# A helical minibinder against a cyanobacterial NfeD-like domain

A tryptophan, flanked on its strand by a second tryptophan and a phenylalanine, marked the binding site on the target, an NfeD-like C-terminal domain-containing protein from Cyanobacteriota. All structures and outcomes here were computed rather than measured, so every effect on binding is a prediction.

Target sequence: MFIFQNPSDRRAIVEETIRPNHSGRVRFQGSWWFARCMADITIEPGEEVCVVGHQGITLLVEPSLVLTSGKN

Starting binder, 90 residues: SNLTPEQLKQKKRITRKKKKLIRLLKKQIKKVKKRKQTKADKEKIKDLKDALELVKSLRKDFKSMDSLTDDIIALIEEAVDDVIADLEAQ

This is the structural model for those sequences.
């Protein structure tokens, strides 16, 4: 896990649905990026996510709003 | 906004790496296109073309690097290095 000095810089907005075990797309820092969520959930376009790492040029993200207990 | 000497060195390094990555992606697309075009081959070509589009978008952002933080620039360079390494291993 990497850390930005300003946590708000980790924010991204989903542009293409992120499904479990599949990549979607996010808008991050003015550019689109491939994104994948490690949790077994689906994240829809327009939802805010937090970038927590990367695998190559694919960002690893998690939901910014915790709607269920247990999010890391 | 003016870049420090270290930021200018980093910008030049990342620009060179992005140009290399674009060349490698185009080369891999041509390599896969020479094969029998299975469904898997067509999906791989789409993925490679999507990656190429992303890297070209990042190149535009590097031209205005004074709007990016050091942490974002480091992320971009790490991501580019990872993909270059993956392509060179193929």
């Amino acid at each position: 896990m990497f850390i930005f000095q300003n946590p708000s810089d980790r924010r991204a907005i989903v542009e293409e649905t992120i499904r479990p075990n599949h990549s979607g797309r996010v808008r991050f820092q003015g550019s689109w990026w491939f994104a994948r969520c490690m949790a077994d959930i689906t994240i829809e376009p327009g939802e805010e996510v937090c970038v927590v790492g990367h695998q190559g040029i694919t960002l690893l993200v998690e939901p910014s709003l915790v709607l269920t207990s247990g999010k890391n | 906004s003016n870049l420090t000497p270290e930021q200018l060195k980093q910008k030049k390094r990342i620009t060179r790496k992005k140009k290399k990555l674009i060349r490698l992606l185009k080369k891999q697309i041509k390599k896969v296109k020479k094969r029998k075009q299975t469904k898997a081959d067509k999906e791989k070509i789409k993925d490679l073309k999507d990656a190429l589009e992303l890297v070209k978008s990042l190149r535009k952002d590097f031209k205005s690097m004074d709007s990016l933080t050091d942490d974002i620039i480091a992320l971009i360079e790490e991501a580019v290095d990872d993909v270059i390494a993956d392509l060179e291993a193929q």

Binder helix 2 lay against target W32, W33 and F34, while helix 3 ran from target F4 past W33 to H54, G56 and I57. Each mutant was built on and compared with the best design so far, called the reference. Swapped residues always belong to the binder, and their contact partners to the target.

## The two contact helices

The first mutant combined I76V and D82E in helix 3, where I76 had packed on target W33 and D82 on G56. It was superior by the score and became the reference. V76 still met W33, and E82 added a hydrogen bond to the G56 backbone. Glutamate's longer reach may have helped, although neither swap was tested alone.

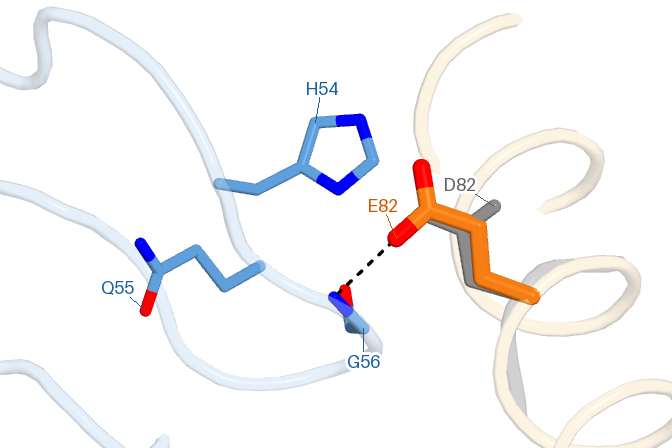
D82E beside target H54, Q55 and G56, with the old side chain gray, the new one orange and the target blue. The close-ups each come from a single predicted structure, whose polar contacts are dashed; the text counts only contacts that most of the models share.

D50V and L75Y altered a helix 2 contact with target F34 and a helix 3 leucine nestled among F4, F28, W33 and H54. The pair was far inferior by the score, and no reliable binding arrangement emerged. Tyrosine may have fitted poorly in that aromatic pocket, but D50V could also have contributed.

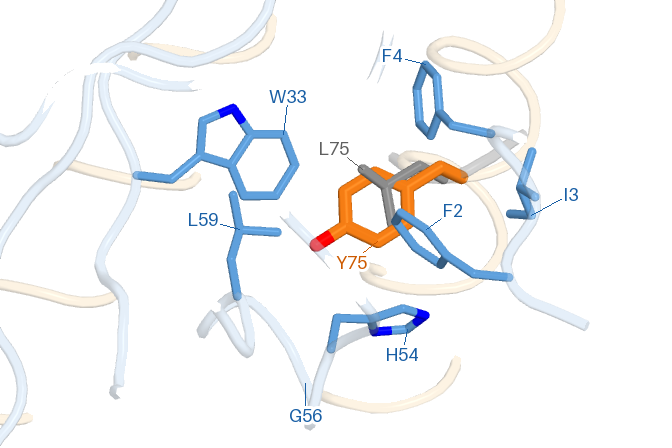
L75Y, laid onto the earlier design's pose, near target F4, W33 and H54.

E53Y replaced a helix 2 glutamate that formed a salt bridge with target R25 and rested on W32. By the score, this mutant was inferior. Tyrosine kept the W32 contact but could not pair charges with R25, a likely cost.

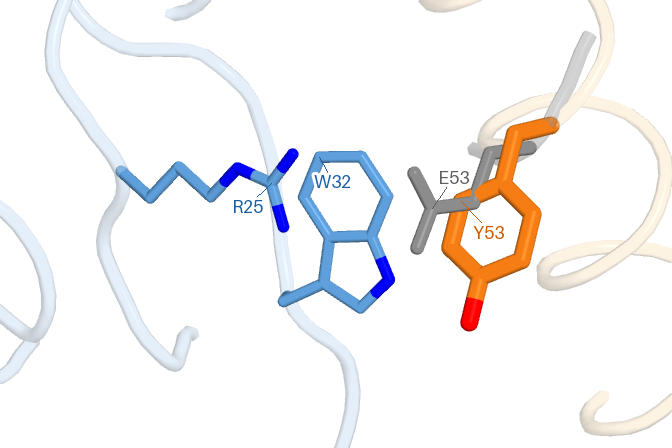
E53Y with target R25 and W32.

A51L, L58M, I72M and E82T came together. A51 had grazed target F34 and I57, L58 had touched W33, I72 had met F4 and Q29, and E82 had bonded to G56. The combination proved inferior. L51 packed on F34 and I57, M58 added I57, and M72 kept the same partners. T82 lost the backbone hydrogen bond, which perhaps offset the added packing.

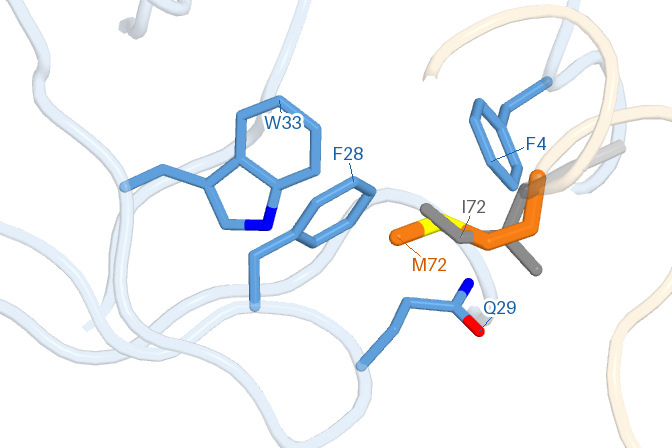
I72M with target F4, F28, Q29 and W33.

L75I alone changed the leucine seated against target F4, F28, W33 and H54. The score placed it far below the reference, and the complex could not be modeled with confidence. Isoleucine is as large and hydrophobic as leucine but branches nearer the backbone, so this pocket appeared sensitive to shape.

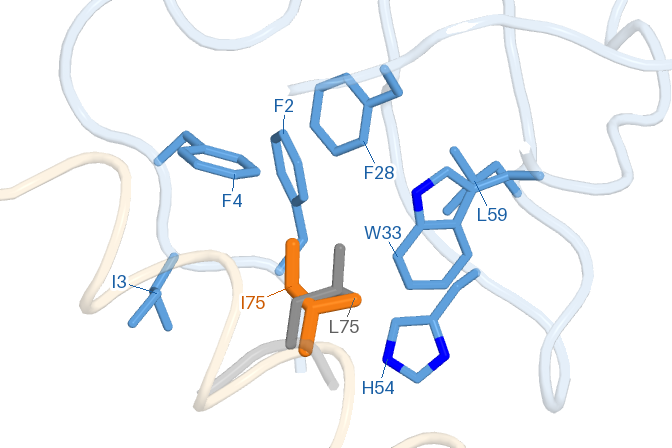
L75I among target F4, F28, W33 and H54.

L54I and E78L followed. Binder L54, in helix 2, had spanned target W32, W33, F34 and I57, while E78, in helix 3, had touched I3 and hydrogen-bonded to H54. This mutant was far inferior. I54 no longer reached W33, and L78 retained only I3. Either the poorer packing or the missing bond could have been responsible.

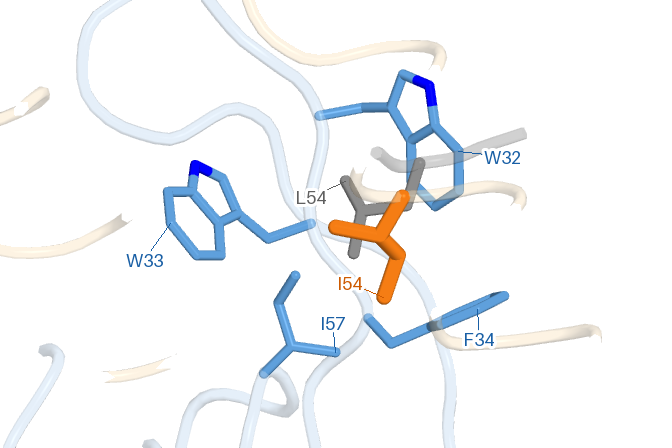
L54I with target W32, W33, F34 and I57.

D71L and E82Y changed both ends of the helix 3 contact face. D71 had lain on target I3 and F4, near the like-charged D9, and E82 had bonded to G56. The result was far inferior, with no dependable pose. Any relief of charge repulsion was presumably outweighed, though the cause could not be assigned to one swap.

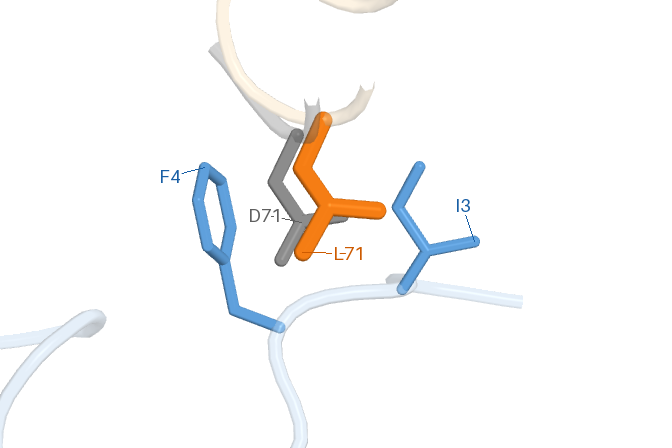
D71L beside target I3 and F4.

## The aromatic patch and its surroundings

I72Y replaced a helix 3 isoleucine that touched target F4 and Q29. It was superior by the score and was carried forward. Y72 kept both partners, added F28 and W33, and hydrogen-bonded to W33. A ring with a polar tip probably suited this site because it could both cover aromatic surface and bond to the tryptophan.

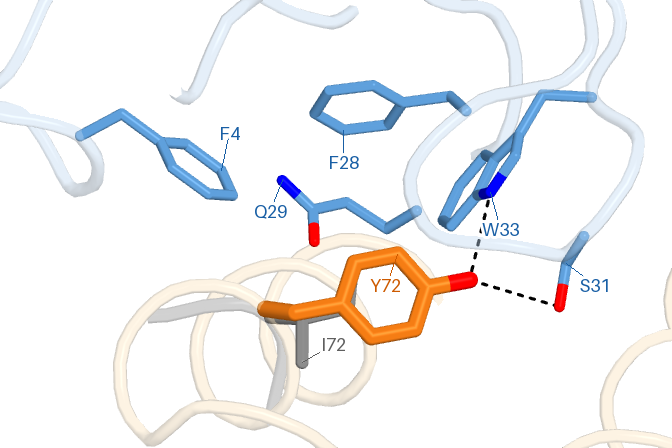
I72Y with target F4, F28, Q29 and W33.

D50W exchanged the aspartate resting on target F34 for tryptophan. The mutant was inferior to the reference. W50 still touched only F34, so its bulk found no new partner, and the contacts offered no clear explanation for the decline.

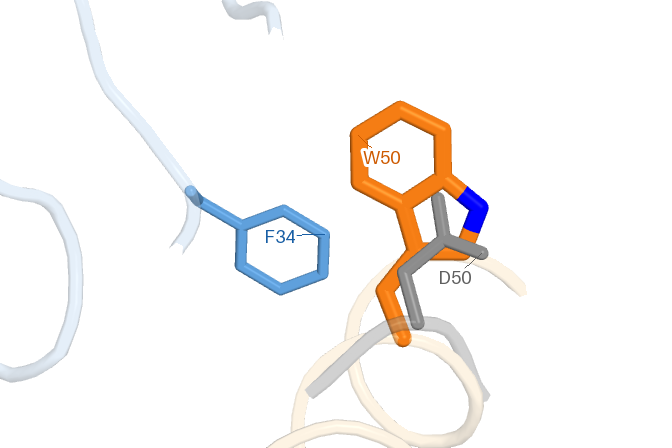
D50W beside target F34.

The next mutant carried E6L, I22M, M65A and E78S. E6 and I22, in helix 1, had no lasting target contact, loop residue M65 had brushed Q29, G30 and S31, and E78 had bonded to H54. Superior by the score, it became the reference with all four swaps. S78 preserved the H54 bond with a shorter side chain, and the other three made no stable contact. The source of the gain was unclear.

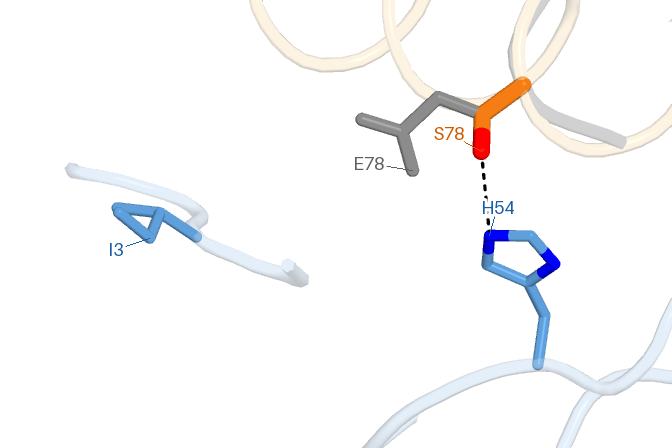
E78S with target I3 and H54.

Y72I, L75F, S78E and A79I remodeled helix 3. Y72 and S78 had bonded to target W33 and H54, respectively, L75 had packed on F2, F4 and W33, and A79 on W33 and I57. The set was far inferior. F75 and I79 touched more of the target, including H54, but I72 and E78 made neither hydrogen bond. Broader packing apparently did not compensate, and may itself have crowded the site.

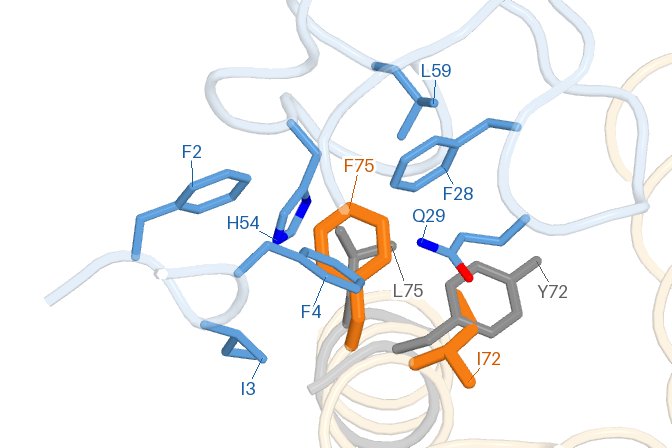
L75F and Y72I with target F2, F4, F28, Q29 and H54.

## The periphery and the central pocket

T38S changed a loop residue with no persistent target contact. The mutant was about level by the score, and the reference stood. Serine also stayed clear of the target, consistent with a conservative swap away from the interface.

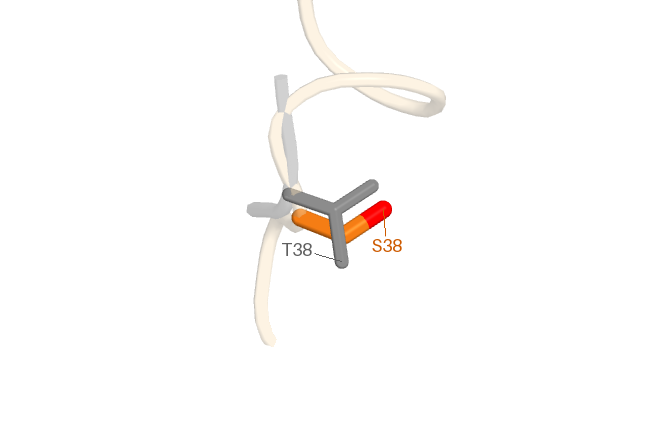
T38S, with the old binder laid onto the new pose and no target residue close enough to draw.

L58M, Y72R, L75I and V76L replaced four residues that all touched target W33. The score judged the mutant far inferior, and its placement on the target was uncertain. L75I had been damaging alone and might have sufficed, while Y72R also removed the tyrosine ring.

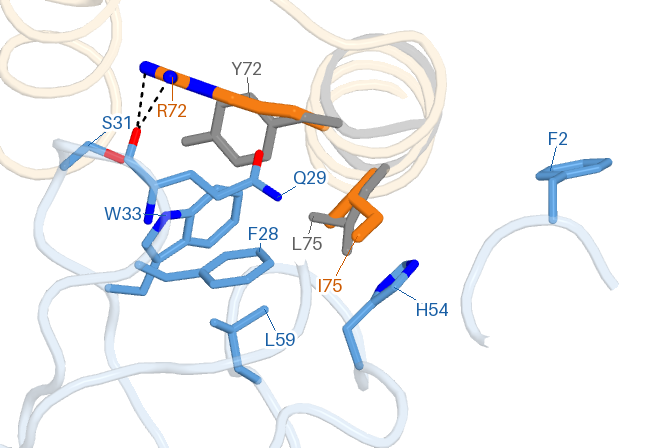
L75I and Y72R near target F28, Q29, W33 and H54.

K18M altered a helix 1 position without steady target contact, and V83A shortened a helix 3 residue lying on target G56 and I57. This pair was superior and was adopted. M18 stayed off the interface, and A83 only skimmed its partners. Binder A79 and E82 gained contacts with target H54, the latter a hydrogen bond, while Y72 left F4 and A79 left W33. The smaller residue may have let the helix settle toward H54, but its effect was not isolated.

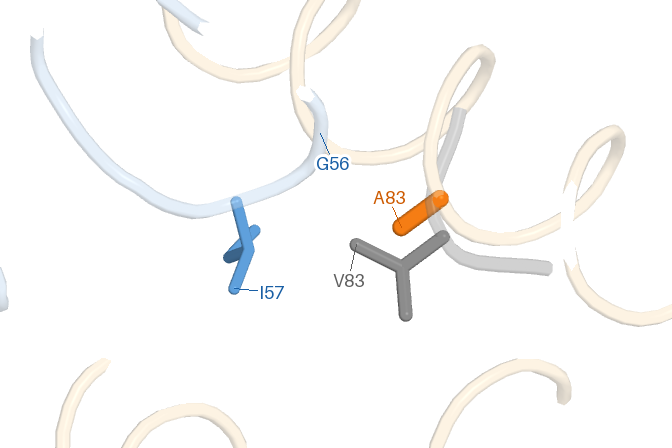
V83A beside target G56 and I57.

## Around target W33

D50M and L58Y changed helix 2 contacts with target F34 and with W33 and I57, respectively. By the score, the mutant was far inferior. Both kept their partners, and Y58 even bonded to the I57 backbone, but binder S57 lost contact with target W32. The larger side chains may have shifted the helix.

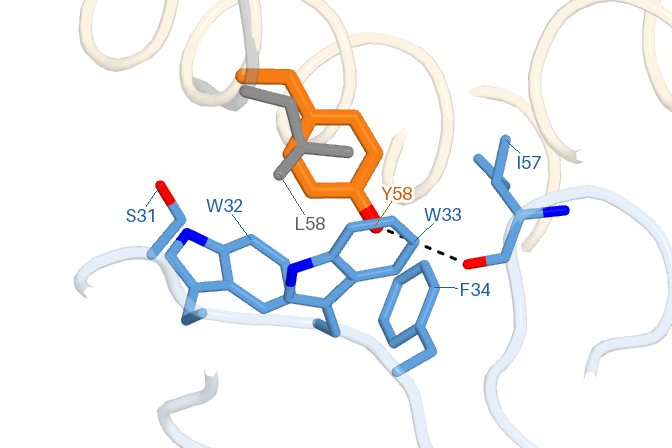
L58Y with target W32, W33 and I57.

Y72Q removed the ring that lay on target F28, Q29 and W33 and bonded to W33. It was inferior to the reference. Q72 engaged only Q29, and binder L75 also lost W33. A new hydrogen bond to Q29 seemed a poor substitute for tyrosine's aromatic packing and bond to W33.

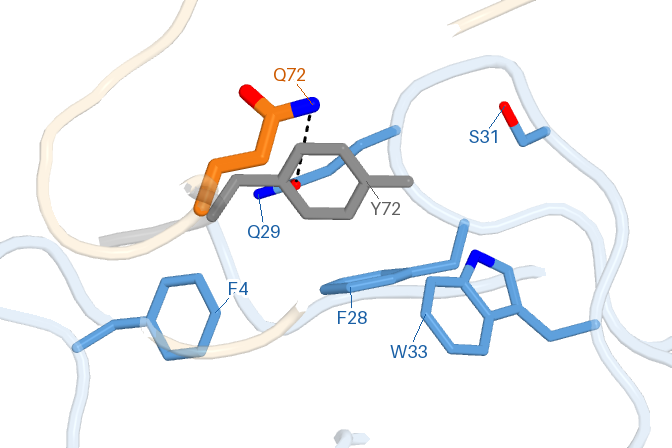
Y72Q with target F28, Q29 and W33.

E53L and A79L replaced a glutamate by then only grazing target W32 and an alanine against H54 and I57. The score rated the pair inferior. L53 packed on W32, and L79 traded I57 for W33, while binder S78 and E82 both lost their bonds to H54. The bulkier L79 may have pushed helix 3 away from that histidine.

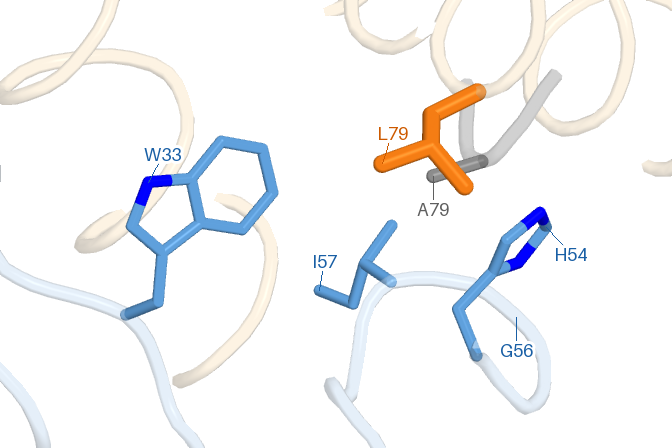
A79L with target W33, H54, G56 and I57.

## What the target favored

The best design was the reference established by K18M and V83A, which also carried E6L, I22M, M65A, I72Y, I76V, E78S and D82E. It was far superior to the start by the score, and its interface was predicted with confidence.

Final binder: SNLTPLQLKQKKRITRKMKKLMRLLKKQIKKVKKRKQTKADKEKIKDLKDALELVKSLRKDFKSADSLTDDYIALVESAVDEAIADLEAQ

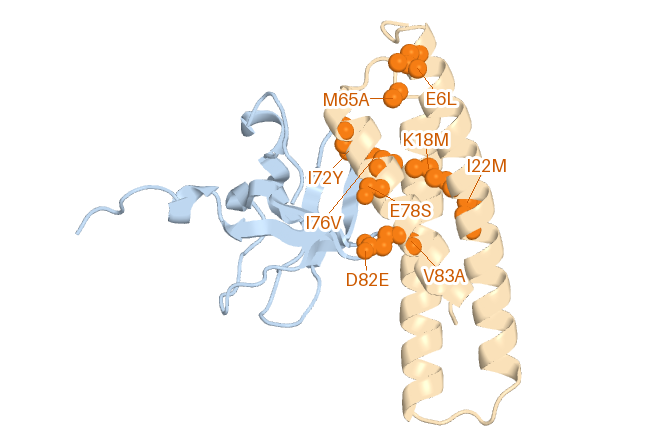
The final complex, with the target pale blue, the binder pale orange and side chains that differ from the start as orange spheres.

The predictions favored surrounding target W33 with a tyrosine at binder position 72 and aliphatic side chains at L58, L75 and V76. L75 also filled the pocket formed by target F2, F4 and F28, while binder L54 covered W32, F34 and I57. Polar residues lined the rim: binder S78 and E82 bonded to target H54, and E82 also to the G56 backbone. Binder S57, D61 and D71 bonded to target W32, S31 and the Q5 backbone, though these bonds were not tested in isolation. Small alanines at binder 79 and 83 appeared to suit the approach to target H54 and I57.

The clearest swaps to avoid, each tested alone, were isoleucine at 75, glutamine at 72, tryptophan at 50 and tyrosine at 53. Combinations that added bulk at 58 or 79 were also disfavored. Overall, the models preferred a well-fitted hydrophobic center with its bordering hydrogen bonds intact over simply touching more of the target.